# Shaping a minibinder for a bacterial deacylase

The target is bacterial Cys-tRNA(Pro)/Cys-tRNA(Cys) deacylase.

Target sequence: MGKKQKTNAVRILEQQKISFDLIEYDLSGDQVDGVTVANKIGYPVFVVYKTLLVTAGTNKYFVCIIPVDKELDLKSVAKVVGEKKVELLSLKDLLPTTGYIRGGCSPIGMKKLFPTIIDESAQNLDYIIVSGGKIGLQVKLAVPNLLKMTKGKLTSISKKKSD

Starting binder: NERMERLRKEIKRLMPIVMALYVILDILQKQLRKDSGYINRYQLKRQIRKLTRKIIFLQQKAQDLFQELQVLEEEAAAAQ

Computed backbone of the complex, before any changes:
């Protein structure tokens, strides 16, 4: 019984025959933020991206993919998607909306294909690393393949973290 | 469907617990950034590690239940 059940992200990648690397990392330690994840898996911070959802209310959801060491620029997102205002999706709504949990939210294999914006910083990367759909799991794939799978749009939606 | 209702109830029970634990985690992490004492930092790091492991366990459990529920809901819809 039981063992490793494939996440939706991994299952969809395999079904579509997309080339990817699966990267697991140990969850022991002090903290599991995105920069720590990059160090644990041995990749530069600038290729590791996090997936955040925003809402404009009335069941309007948008997927935002930004570097793990950056903050989401909500004003820029609102402009790009043509909404007056957007806000981060609350934690209680993340699982029922996406099928993923915080810290394990993949842009691949959500319940629905939501409009997806990838931060412009990804444009010239040879590869990108995003969540594989659970905590402790990352996937590495070519940026053009992520764009195709998500029908994503590249635009500037991140800003430097405030202290 | 009785199984589907059990899954919904368990997910409903787990998510508020996870949210509360994240609030506690945030408090501890802020305290760690401010505390310079070696013993206090060691104790805070230990608490943060234990809490983080609990959060991860409960979140993964909730996701597994949700994925099972999603499959059952899709099967029920296909049978109509």
């Amino acid at each position: 019984m039981g063992k490793k059940q494939k996440t939706n992200a991994v299952r969809i990648l395999e079904q579509q025959k997309i080339s990817f690397d699966l990267i697991e990392y140990d969850l022991s330690g002090d903290q599991v933020d995105g920069v720590t994840v990059a160090n644990k898996i041995g990749y530069p911070v600038f290729v590791v991206y996090k997936t955040l959802l925003v809402t404009a209310g009335t069941n309007k959801y948008f997927v935002c993919i930004i570097p793990v060491d950056k903050e989401l620029d909500l004003k820029s997102v609102a402009k790009v998607v043509g909404e007056k205002k957007v806000e981060l999706l609350s934690l209680k709504d993340l699982l029922p909306t996406t099928g993923y949990i915080r810290g394990g939210c993949s842009p691949i294999g959500m319940k629905k294909l939501f409009p997806t914006i990838i931060d412009e910083s990804a444009q010239n990367l040879d590869y990108i690393i995003v969540s594989g759909g659970k905590i402790g799991l990352q996937v590495k794939l070519a940026v053009p393949n992520l764009l195709k799978m998500t029908k994503g749009k590249l635009t500037s939606i991140s800003k430097k973290k405030s202290d | 469907n009785e199984r589907m209702e059990r899954l919904r109830k368990e997910i409903k029970r787990l998510m508020p617990i996870v949210m509360a634990l994240y609030v506690i985690l945030d408090i501890l992490q802020k305290q760690l950034r401010k505390d310079s004492g070696y013993i206090n930092r060691y104790q805070l790091k230990r608490q943060i590690r234990k809490l983080t492991r609990k959060i991860i366990f409960l979140q993964q459990k909730a996701q597994d239940l949700f994925q099972e529920l999603q499959v059952l809901e899709e099967e029920a819809a296909a049978a109509q």

Every structure and binding effect described here is computed rather than measured.

## 1. I48F+Q59R+F66L

In the starting binder, our first incumbent, Gln59 rests against target Ile101 and hydrogen-bonds to the Arg102 backbone. Binder Phe66 touches target Leu95, Pro96, Gly99 and Lys111; binder Ile48 has no steady partner. Does binding get worse or better with these swaps?

Prediction: Much worse, most likely. No reliable binding pose emerges, and no single swap can be blamed.

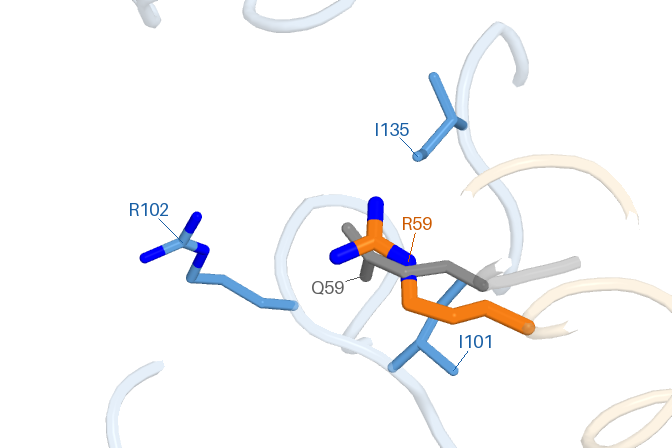
Q59R beside target Ile101, Arg102 and Ile135, with the old side chain gray, the new one orange and target residues blue. Throughout, dashed lines are the polar contacts of just the one model drawn; some don't hold up in repeat predictions, and the text doesn't count them.

## 2. T52N+Q59I+Q63M

Binder Thr52 grazes target Asp30 and Val32, while binder Gln59 meets Ile101 and Arg102. Binder Gln63 touches target Leu95, Tyr100 and Ile101 and hydrogen-bonds to the Gly133 backbone. Does this variant hurt binding?

Prediction: Yes, badly. The binder cannot be placed confidently, perhaps because neither greasy replacement can reproduce glutamine's hydrogen bonds.

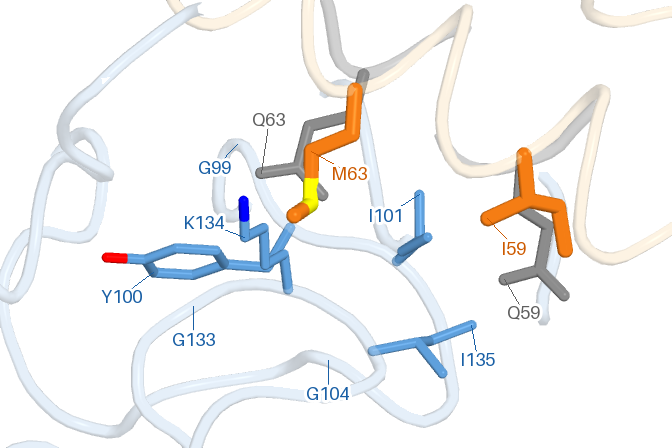
Q63M and Q59I near target Tyr100, Ile101 and Gly133.

## 3. Y22R

Tyr22, on the binder's first helix, lies against target Leu91 and Arg102. Does arginine here improve binding, or is it a liability?

Prediction: It's a liability. Binder Arg22 still touches target Leu91, but its positive charge sits near Arg102, making repulsion the likely cause.

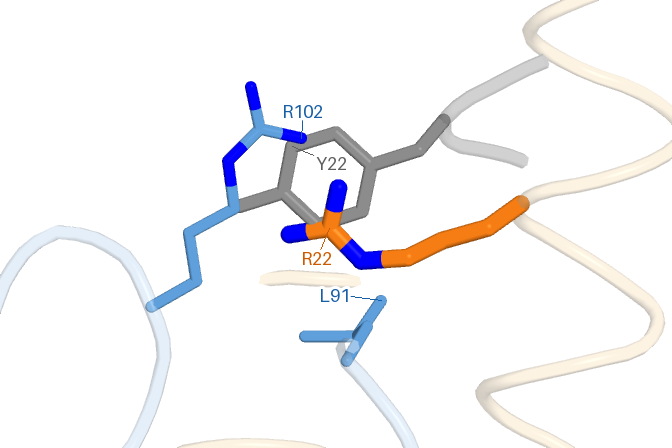
Y22R beside target Leu91 and Arg102.

## 4. R49K+Q59T+F66R

On the binder's second helix, Arg49 touches target Gly29 and forms a salt bridge with Asp30. Binder Gln59 bonds to the target backbone, and binder Phe66 covers the patch around Leu95 and Lys111. What do these swaps do to affinity?

Prediction: They lower it sharply, leaving no dependable pose. Threonine may be too short for the backbone bond, and binder Arg66 may repel target Lys111.

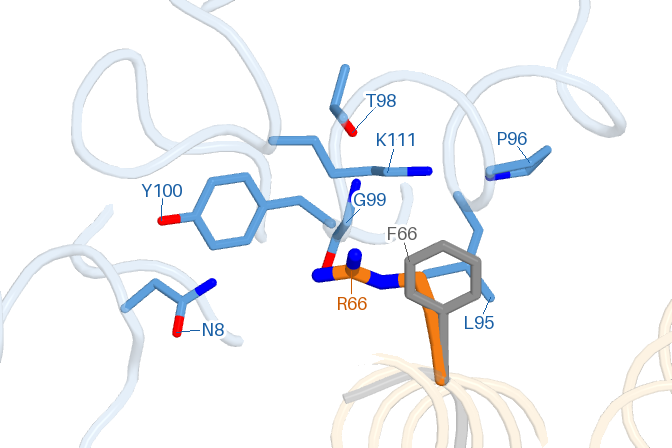
F66R, laid onto the incumbent's pose, near target Leu95, Pro96 and Lys111.

## 5. Q60R

Binder Gln60 only brushes target Ile101, Lys134 and Ile135. Is binding worse or better with arginine?

Prediction: Most likely neither. Binder Arg60 hydrogen-bonds to the backbone of target Ile135, while binder Gln63 loses touch with target Leu95. Gain and loss may cancel, and the incumbent stays.

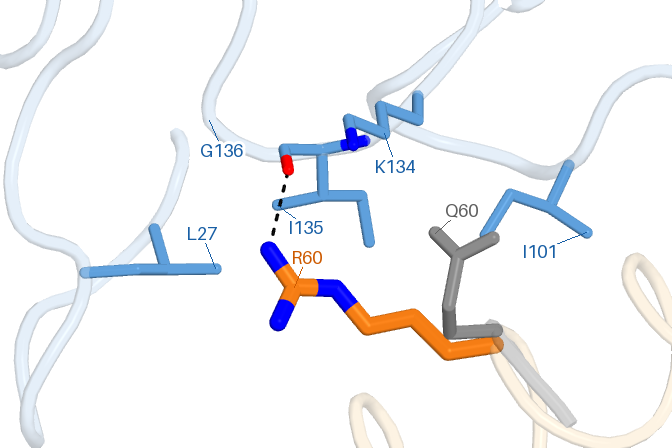
Q60R near target Ile101, Lys134 and Ile135.

## 6. Y22H+Q59D+Q67K

Binder Tyr22 and Gln59 both contact target Arg102, and binder Gln67 just reaches target Asn8. Do these swaps hurt binding?

Prediction: Yes, severely. No convincing pose is found. Aspartate may fail to replace glutamine's backbone bond, though the other swaps could also matter.

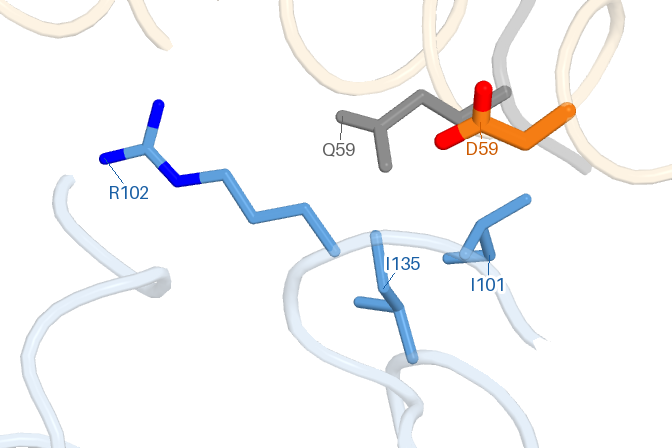
Q59D beside target Ile101, Arg102 and Ile135.

## 7. F66D

The ring of binder Phe66 lies against target Leu95, Pro96, Gly99 and Lys111. Is a small, acidic aspartate an improvement or a liability?

Prediction: It improves binding greatly. Binder Asp66 gives up target Pro96 and Gly99, keeps Leu95 and forms a salt bridge with Lys111. Pairing that charge seems worth more than the ring's broader contact. F66D is carried forward as the new incumbent.

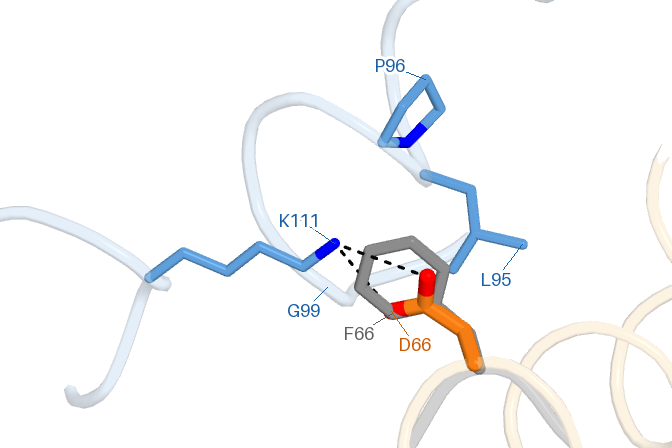
F66D among target Leu95, Pro96, Gly99 and Lys111.

## 8. Q59E

Binder Gln59 still touches target Ile101 and hydrogen-bonds to the Arg102 backbone. What does the similarly shaped glutamate do to affinity?

Prediction: It lowers it steeply. Binder Glu59 stays against target Ile101 but loses the hydrogen bond, and contacts around binder Arg49 rearrange. Glutamine's amide can donate a hydrogen bond and a carboxylate cannot, which probably explains why shape alone falls short.

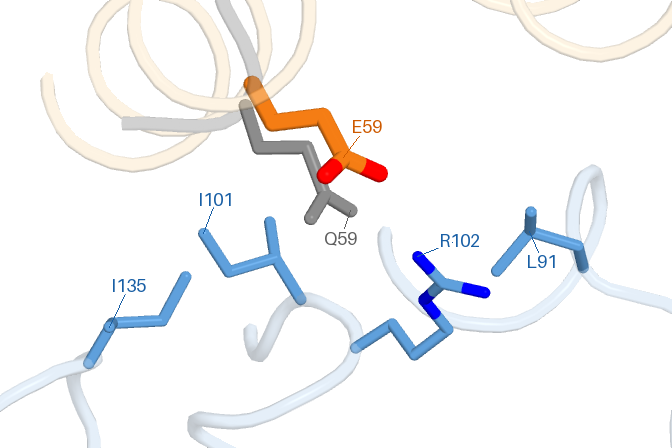
Q59E near target Ile101 and Arg102.

## 9. R49E+D66E+Q67W

In the incumbent, Arg49 touches target Gly29, Asp66 meets target Leu95 and Lys111, and Gln67 hydrogen-bonds to target Asn8. Does this variant bind worse or better?

Prediction: Far worse, most likely. Binder Glu66 keeps the salt bridge but leaves target Leu95, and binder Gln70 loses its contact with Lys111. Binder Trp67 leans on target Thr7, Asn8 and Tyr100 without the hydrogen bond. Binder Glu49 has no steady partner, possibly repelled by target Asp30. Any of these could contribute.

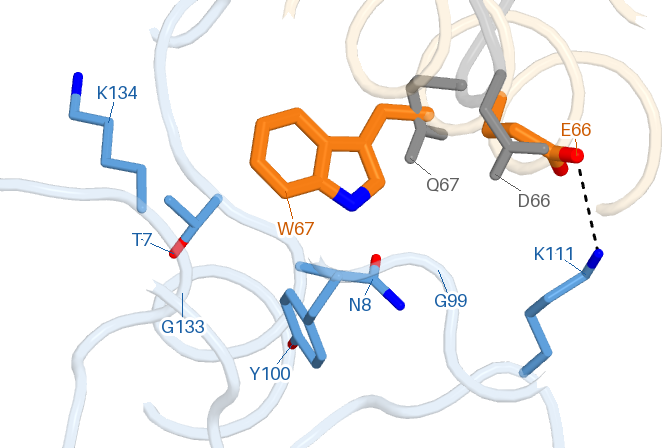
Q67W and D66E near target Thr7, Asn8, Tyr100 and Lys111.

## 10. D35E+R49K+Q59E

Asp35, in the binder's loop, makes no lasting target contact. Binder Arg49 touches target Gly29, and binder Gln59 engages Ile101 and Arg102. Does this trio hurt binding?

Prediction: Yes, greatly. The binder shifts, and although its Lys49 and Arg53 pair with target Asp30, contacts with target Leu91, Arg102 and Ile135 are lost. Binder Glu59, now against target Leu95, is a likely culprit given its effect alone.

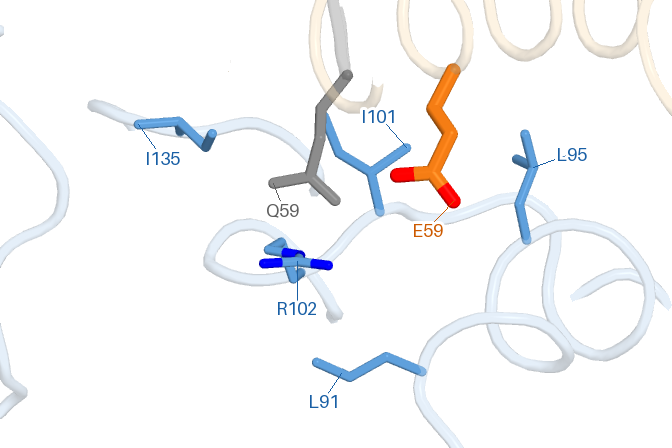
Q59E near target Leu95, Ile101 and Arg102.

## 11. D66Y

Binder Asp66 touches target Leu95 and pairs with Lys111. Does tyrosine improve binding, or is it a liability?

Prediction: It's a major liability. Binder Tyr66 covers target Leu95, Pro96, Gly99 and Lys111, hydrogen-bonding to Lys111 and the Pro96 backbone. These added contacts apparently cannot replace the salt bridge to the lysine.

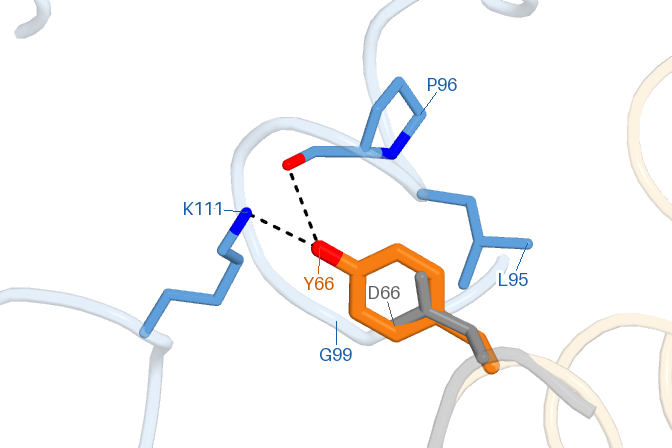
D66Y among target Leu95, Pro96, Gly99 and Lys111.

## 12. I56A+Q59M+Q63H

Binder Ile56 nestles against target Leu27 and Ile135. Binder Gln59 bonds to the target backbone at Arg102, and binder Gln63 now does so at Gly99 and Gly133. What happens to affinity with these swaps?

Prediction: It falls a long way, and the pose becomes uncertain. A smaller hydrophobic side chain and disrupted backbone bonds are both plausible causes.

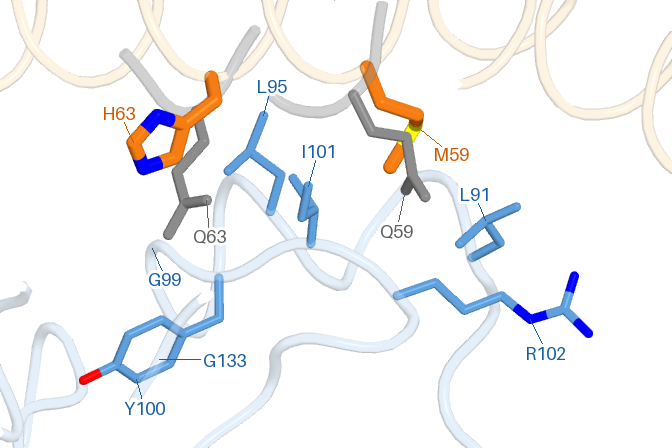
Q63H and Q59M near target Gly99, Ile101, Arg102 and Gly133.

## 13. M19L+Q63H+Q67Y

Binder Met19 touches target Leu91 and Lys92. Binder Gln63 bonds to the target backbone, and binder Gln67 to target Asn8. Does binding get worse or better?

Prediction: Much worse, most likely. Without a trustworthy pose, contacts cannot explain why, although every variant that replaces binder Gln63 so far shares this fate.

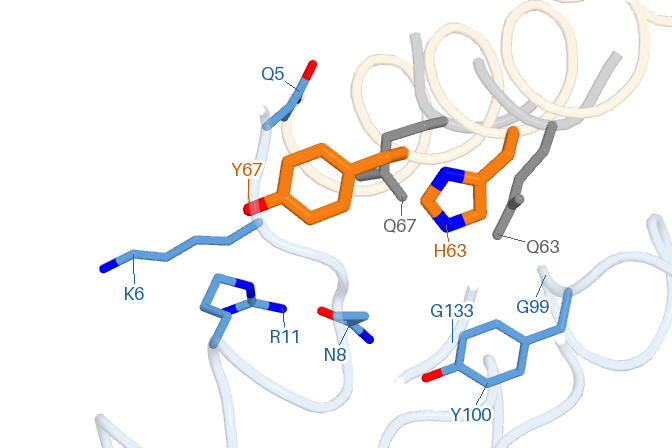
Q63H and Q67Y near target Asn8, Gly99, Tyr100 and Gly133.

## 14. D66I

Binder Asp66 contacts both hydrophobic Leu95 and charged Lys111 on the target. Does isoleucine hurt binding?

Prediction: Yes, heavily. Binder Ile66 keeps only target Leu95, and the pose shifts, shedding contacts with target Gly29, Leu91 and Arg102. As with phenylalanine and tyrosine, the missing negative charge is the likely problem.

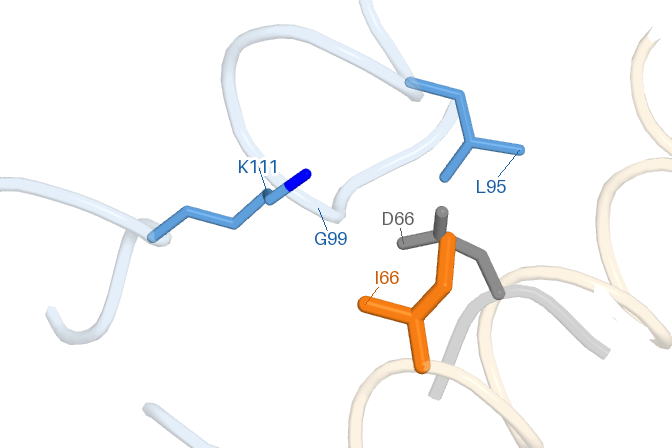
D66I beside target Leu95, Gly99 and Lys111.

## 15. K12D+P16D+M19V

On the binder's first helix, Lys12 and Pro16 have no steady partners, while Met19 touches target Leu91 and Lys92. Are these swaps an improvement or a liability?

Prediction: They improve binding. Binder Asp12 and Asp16 both form salt bridges with target Lys92, and binder Val19 keeps the Leu91 contact. Charge pairing plausibly helps, but no swap is tested alone. All three are carried forward into the new incumbent.

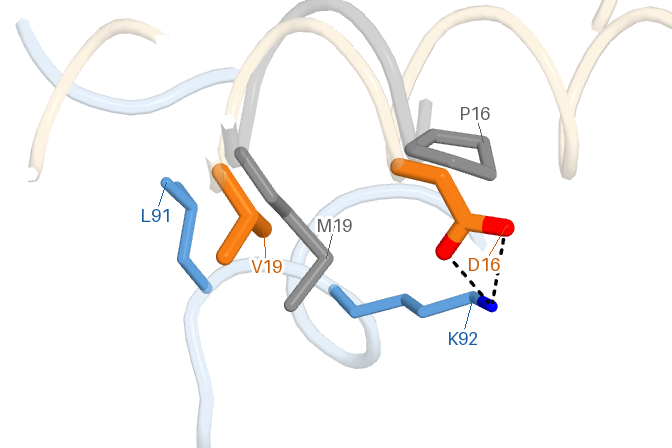
M19V and P16D beside target Leu91 and Lys92.

## What the target wants

The best design overall is K12D+P16D+M19V+F66D. It has a confidently modelled interface and is predicted to bind far better than the start.

Final binder: NERMERLRKEIDRLMDIVVALYVILDILQKQLRKDSGYINRYQLKRQIRKLTRKIIFLQQKAQDLDQELQVLEEEAAAAQ

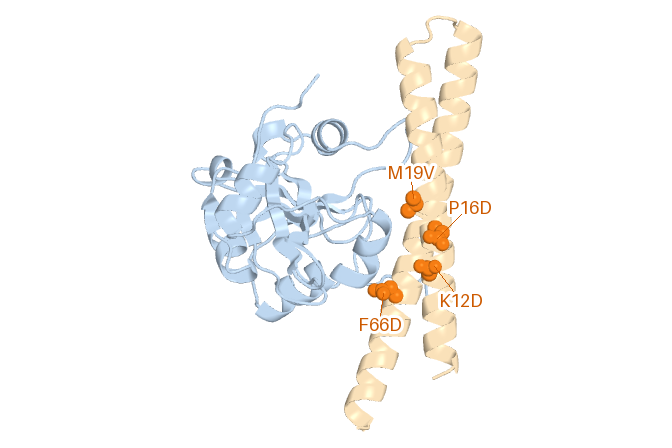
The final complex, with the target pale blue, the binder pale orange and side chains that differ from the start as orange spheres.

The predictions favor acidic side chains facing the target's lysines. The clearest case is binder Asp66 opposite target Lys111, where phenylalanine, tyrosine and isoleucine all fare far worse. Binder Asp12 and Asp16 opposite target Lys92 are favored as a package with binder Val19 against target Leu91.

They also favor glutamines at binder positions 59 and 63, which lie against target Ile101 and hydrogen-bond to the target backbone. The evidence is direct for position 59, whereas 63 is only changed alongside other positions. Around these, binder Tyr22 rests on target Leu91 and Arg102, binder Ile56 offers a hydrophobic contact to target Ile135, and binder Arg49 pairs with target Asp30.

The predictions argue against placing a positive charge at binder position 22, turning the amide at 59 into an acid, or trading the salt bridge at 66 for a larger contact surface.